# A minibinder against the fluoride channel FluC

Target, the bacterial fluoride-specific ion channel FluC: MDKWRNLAIGGLMGVAARYLFAGWVYKATGTDFPYGTMAVNLSGCLLVGFFNSLAEVKFLLSPNDRILLMTGFCGAYTTFSTLMLETSNLINDGEMLRAAANFFGSGLLGFLLFRLGACLGTAI

Starting binder, 67 residues: QHHRENKKDAAKFLELALALADAYEDAIEEAESEPDPEATEFLIEFLSVGKGESETFAGMLREFLAQ

Co-folded model of the target and the binder:
Amino acid sequence: MDKWRNLAIGGLMGVAARYLFAGWVYKATGTDFPYGTMAVNLSGCLLVGFFNSLAEVKFLLSPNDRILLMTGFCGAYTTFSTLMLETSNLINDGEMLRAAANFFGSGLLGFLLFRLGACLGTAI
Amino acid sequence: QHHRENKKDAAKFLELALALADAYEDAIEEAESEPDPEATEFLIEFLSVGKGESETFAGMLREFLAQ
């Protein structure tokens, strides 16, 4: 029962955080390019790397903490489906270079930020 | 004119997306050969997501090129 509560709490917090942060980014940048989704996914990669190190290297996260923070929050906070939809929209709008930048840029920077987050978690 | 330029770019990005998917598959195979499943479980999941994303993007580019 406690695992289901933690999953629900983490998931609700993750969806809310995604909505608010993406919204703030779009307010600042406009919607011509999907900076909001990119910012959410990149920050999510950083968080996943950090929590993974806390869990697997430092053993600082209980099983219930992992469910709340990693499965629930990070799972709901990041969005692969929105990234693919927005990339498809850029292709359909005739913006092929921007579509490639969205896809490959998110992948490259996401991996680098995951590695950075993992390093930061190990350093604690 | 824009469509022709986009088709040239799409063909290049399709080749890149397929190469990336192959690289992810090779990395998954290497990770699966490791004897320590705890060390590789998260890595295999991460690489599998990357492979799937690359294949999805390749699919989008194929559909564009078929028009």

The site was a largely hydrophobic helical surface. Binder helix 1 lay along target M96, L97, A100 and F104, while helix 2 ran from target V48 and F114 past F80, M84 and F103 to I91. All structures and rankings here were computed, and none was tested by experiment. Each mutant was built on and compared with the parent sequence, the best design up to that point.

## Helix 2 at target F80 and M84

E53I+F64Y ranked lower than the parent sequence. Binder I53 kept the glutamate's contacts with target F80 and F103 and added M84. Binder Y64 still touched target M96 but lost I91, perhaps because a hydroxyl suited that nonpolar spot poorly.

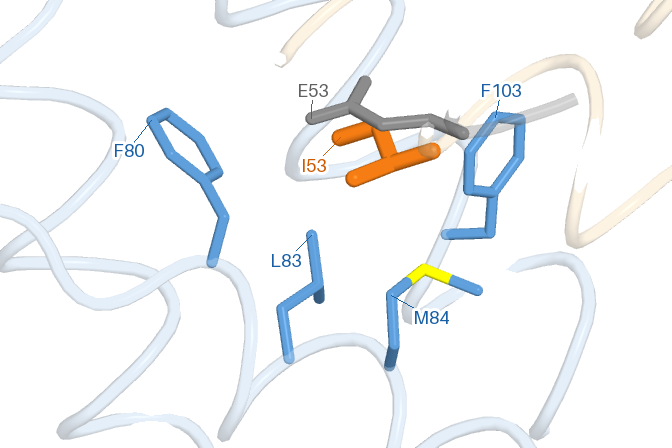
E53I near target F80, M84 and F103, with the old side chain in gray, the new one in orange and target residues in blue. Each close-up shows one of several predicted models, with close polar atoms joined by dashes; the text counts only contacts that most of the models share.

E53Y+F57L was strongly disfavored by the calculation, which found no reliable binding arrangement. Binder F57 had rested on target T87, F103 and F104. Removing that ring while putting a bulky one at 53 may have upset the middle of the interface.

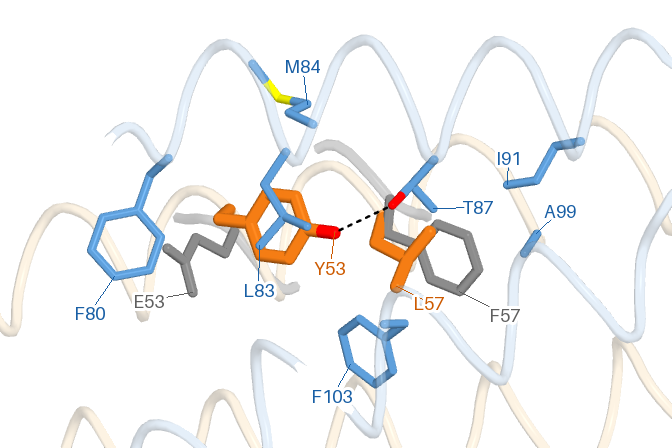
E53Y+F57L among target F80, M84, T87 and F103.

A17G+E53R was predicted to bind more weakly, and its placement was uncertain. Binder A17 had only grazed target F104, but glycine tends to loosen a helix. Arginine may also have been too long for the space by target F80 and F103.

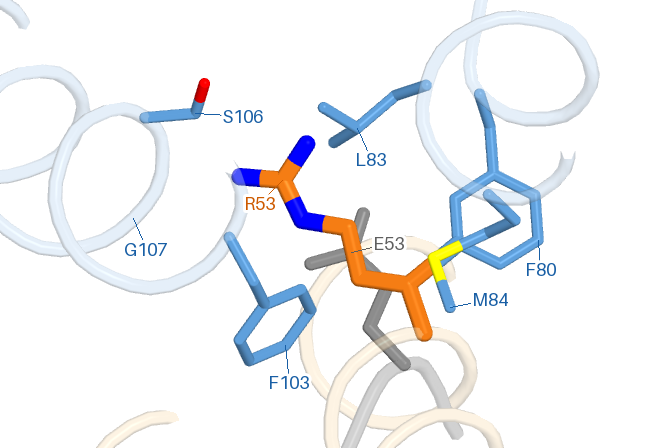
E53R near target F80, M84 and F103.

L16M+E34S+T40N+T56E ranked higher and became the parent sequence. Binder position 16 stayed on target F104 and position 56 on M84, while 34 and 40 made no lasting contact before or after. These contacts did not explain the gain.

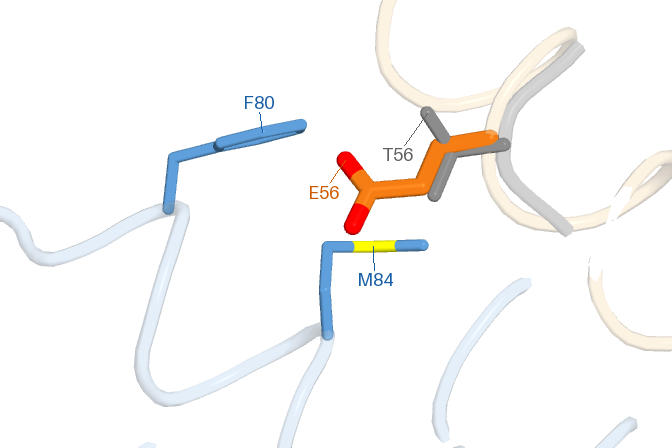
T56E beside target F80 and M84.

G52V+E53F ranked far lower. Binder position 52 stayed clear of the target. Binder F53 kept target M84 and exchanged F80 for L83 and F103, while binder F64 lost target I91. The large ring may have shifted the helix.

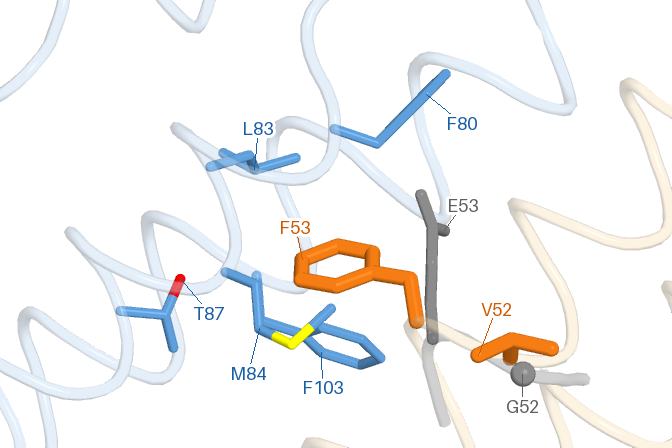
G52V+E53F with target F80, L83, M84 and F103.

## Position 46 and the edges of the site

The calculation strongly disfavored F46P+E56D, and the complex could not be modelled with confidence. Binder F46 had lain against target F114, and binder E56 against M84. Proline removed the ring and probably distorted helix 2, while the shorter aspartate offered less surface.

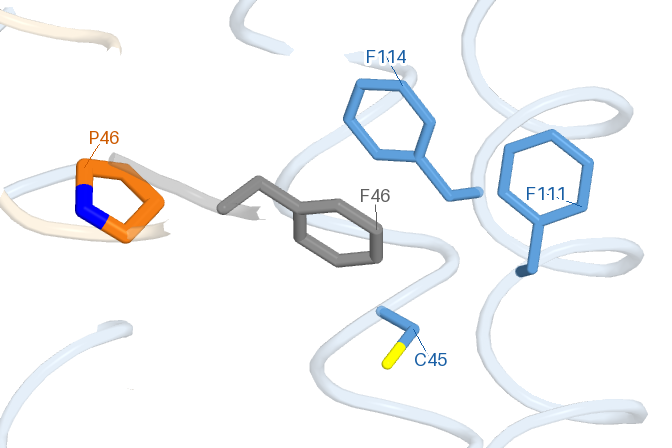
F46P near target C45, F111 and F114.

F13R+F46E was predicted to bind far more weakly, again without a dependable placement. Binder F13 had covered target M96, L97, A100 and F104, and binder F46 had met target F114. Both edits put charges on nonpolar surface, where shedding water was likely to be costly.

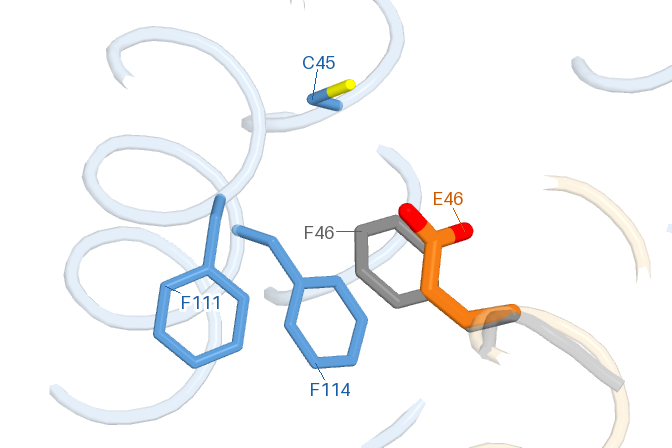
F46E near target C45, F111 and F114, with the mutant overlaid on the earlier design's pose.

A39I+E53S was favored, and both edits were carried forward. Binder A39 had made no steady contact, whereas I39 reached target A55, E56, F59 and R66. Binder S53 kept target M84 and gave up F80. On helix 1, L20 gained target G107 and L108, and A23 gained F111, though binder F64 lost target I91. The new hydrophobic contact, the smaller residue at 53, or both may have helped.

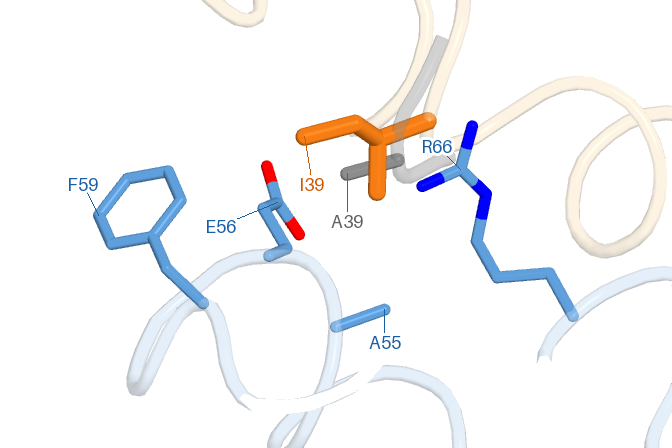
A39I against target A55, E56, F59 and R66, with the old binder overlaid on the new pose.

A27D+S54F ranked much lower and had no trustworthy docked structure. Binder A27 had sat against target F111, and binder S54 had just brushed target F103. A charge beside the first ring or added bulk beside the second could account for the drop.

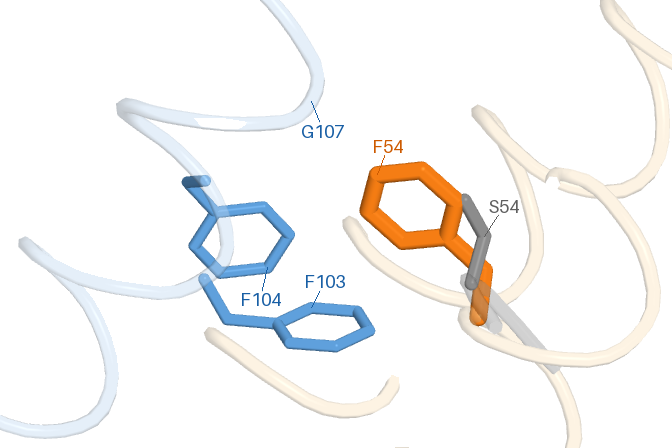
S54F near target F103, F104 and G107.

A27S+F46W left the ranking about level and was not kept. Binder S27 stayed on target F111 and added a hydrogen bond to R115. Binder F46 by now lay against target C45, V48, T78 and F80; tryptophan kept a similar seat, hydrogen-bonded to T78 and reached F114. Possibly offsetting this, binder Y24 lost its hydrogen bond to the target G107 backbone, and binder L20 traded target F104 for F111.

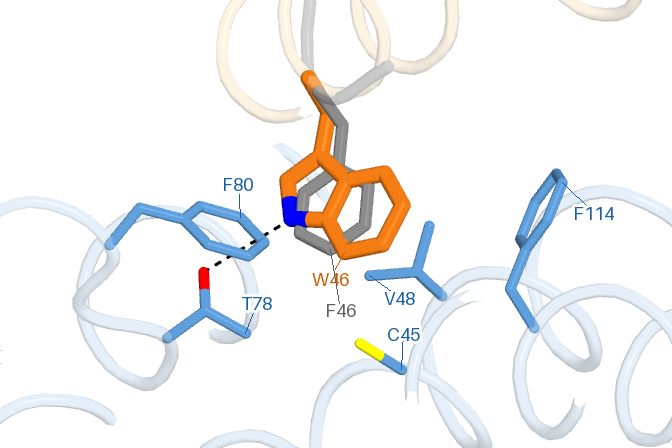
F46W among target C45, V48, T78, F80 and F114.

## The target's F80, F103 and F104 rings

H2N+G50L was predicted to bind more tightly and became the parent sequence. Binder position 2 stayed away from the target, while L50 met target F80, which glycine had not reached. Binder S54 also settled against target F103, and binder Y24 hydrogen-bonded to the target F111 backbone. Leucine plausibly supplied both nonpolar surface and a steadier helix, though it was not tested alone.

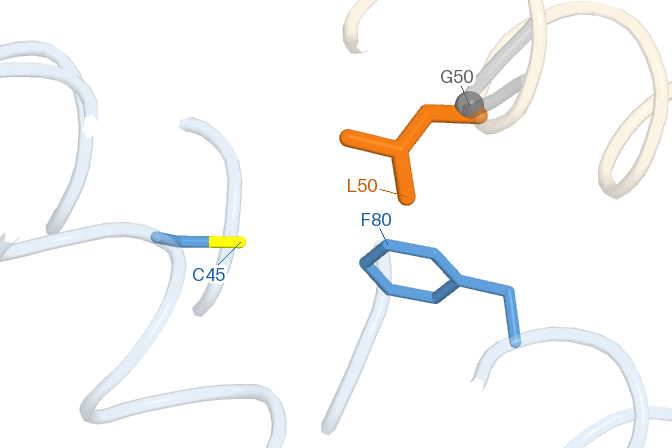
G50L beside target C45 and F80.

M16L+S54A made little difference to the ranking, so the parent sequence stood. Binder position 16 remained on target F104 and position 54 on F103, consistent with two conservative swaps.

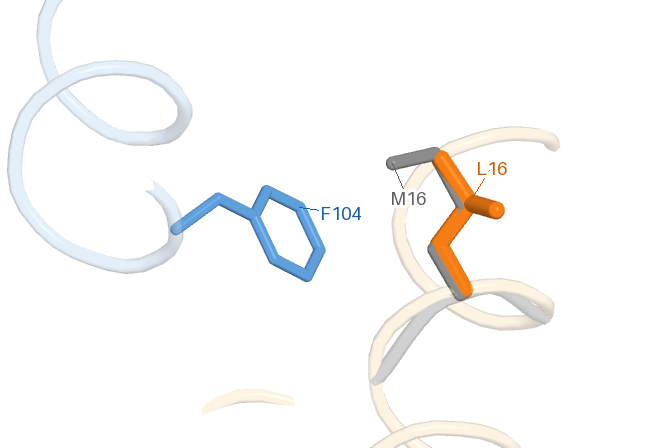
M16L beside target F104.

A10M+M16V+V49Y+L50Y was heavily disfavored. Binder positions 10 and 16 kept target M96 and F104, respectively. Both tyrosines touched target F80, as their predecessors had, and Y50 added C45. However, binder N6 lost target M96 and its hydrogen bond to the G94 backbone, and binder L20 lost target F103. The extra bulk may have displaced helix 1.

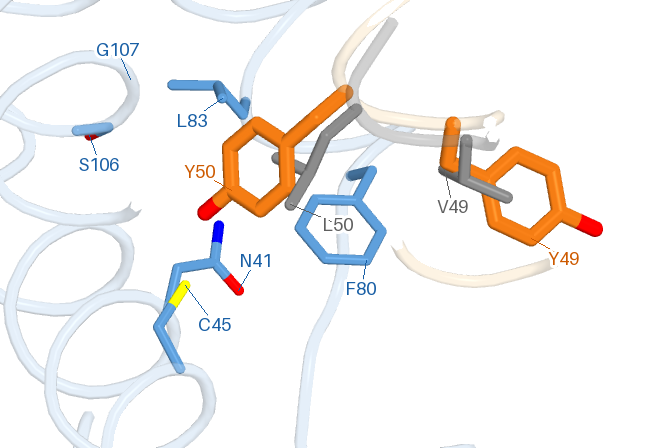
V49Y+L50Y near target C45, F80 and L83.

## Helix 1 from target M96 to F111

A23I+S54A ranked higher, and both edits entered the parent sequence. Binder I23 lay against target F111, which alanine had only skimmed, and binder A54 kept target F103. Binder Y24 lost its hydrogen bond to the target F111 backbone, and binder L47 lost target F114. Since S54A had been neutral alongside M16L, isoleucine was the likelier contributor, though neither edit was isolated.

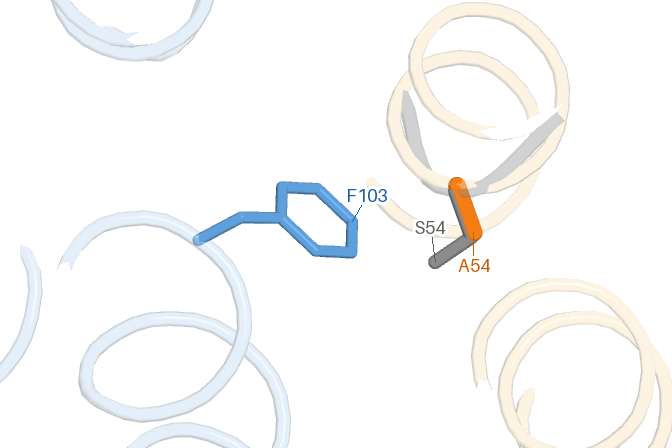
S54A beside target F103.

D9K+I23A+I39D+S53Q was predicted to bind much more weakly. Binder K9 leaned on target M96, and binder Q53 moved from target M84 to F80 and F103. Binder A23 no longer held target F111, and binder D39 lost the whole patch around target F59. Losing both isoleucines probably mattered, and binder A17 and L20 also shed contacts.

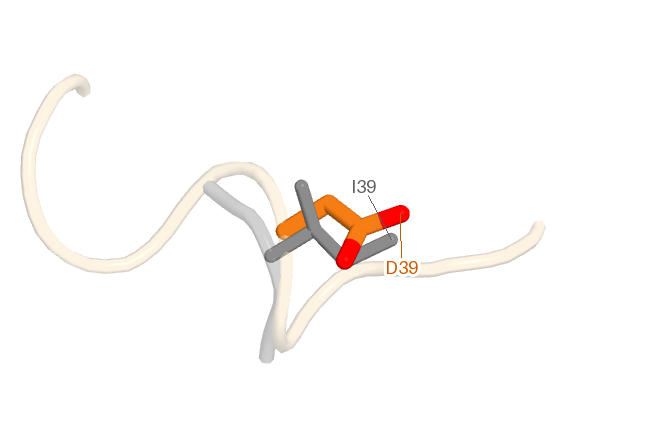
I39D, with the old binder overlaid on the new pose and no target residue close enough to draw.

The calculation disfavored F13Y+M16L+A27G+L47F. Binder Y13 lost target L97, binder L16 kept target F104, and binder G27 lost target F111. Binder F47 gained target F111 and F114, and binder D36 formed a salt bridge with target R66. Those gains apparently did not offset the losses, which included hydrogen bonds from binder N6 and N40 and the contact of binder I39 with target F59.

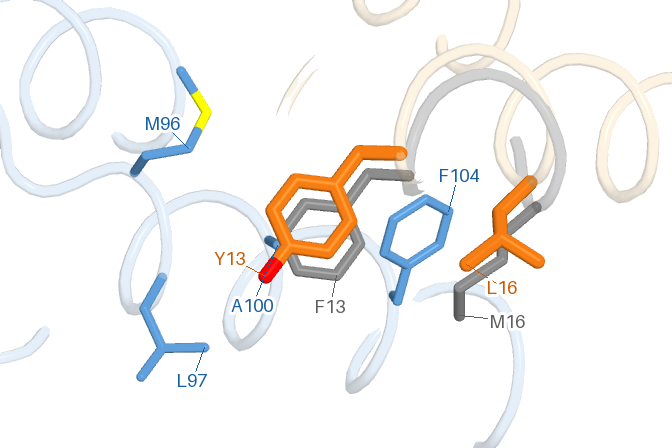
F13Y+M16L near target M96, L97, A100 and F104.

## The whole interface

The best design was the A23I+S54A mutant, which ranked far above the start and had a confidently predicted interface. Altogether it carried H2N+L16M+A23I+E34S+A39I+T40N+G50L+E53S+S54A+T56E.

Final sequence: QNHRENKKDAAKFLEMALALADIYEDAIEEAESSPDPEINEFLIEFLSVLKGSAEEFAGMLREFLAQ

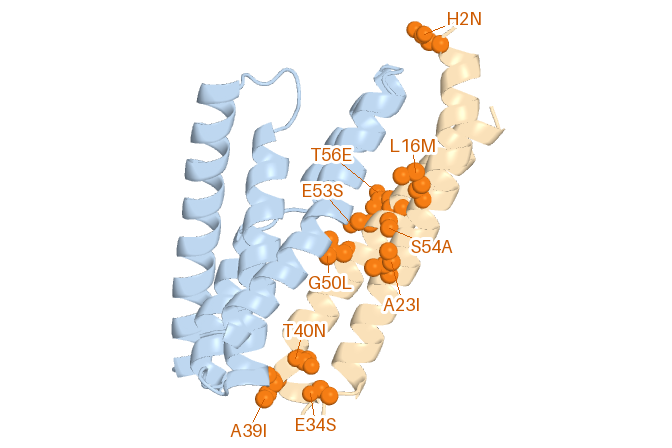
The final complex, with the target in pale blue, the binder in pale orange and side chains that differ from the start as orange spheres.

The predictions favored a long nonpolar face spread over both binder helices. On helix 1, that meant F13 against target M96, L97, A100 and F104, methionine or leucine at 16 on target F104, L20 across target F103 to L108, and I23 and Y24 on target F111. On helix 2, it meant I39 by target F59, F42 by target V48 and M70, an aromatic ring at 46 by target C45 and F80, and aliphatic V49 and L50 on target F80. Binder F57, M60 and F64 completed the face over target M84 to F104.

Small side chains were favored at binder positions 27, 53 and 54: alanine or serine at 27 and 54, and serine at 53. Polar contacts sat mostly around the edges, with binder N6 bonded to the target G94 backbone, binder E30 to target R115, binder S34 to target E56, and binder N40 to target N52 and E56.

The calculation disfavored mutants with charges at binder positions 13, 27, 39 or 46, rings at 49, 50, 53 or 54, or a new proline or glycine within a helix. Because edits always came in groups, these predicted preferences were less certain for any single position.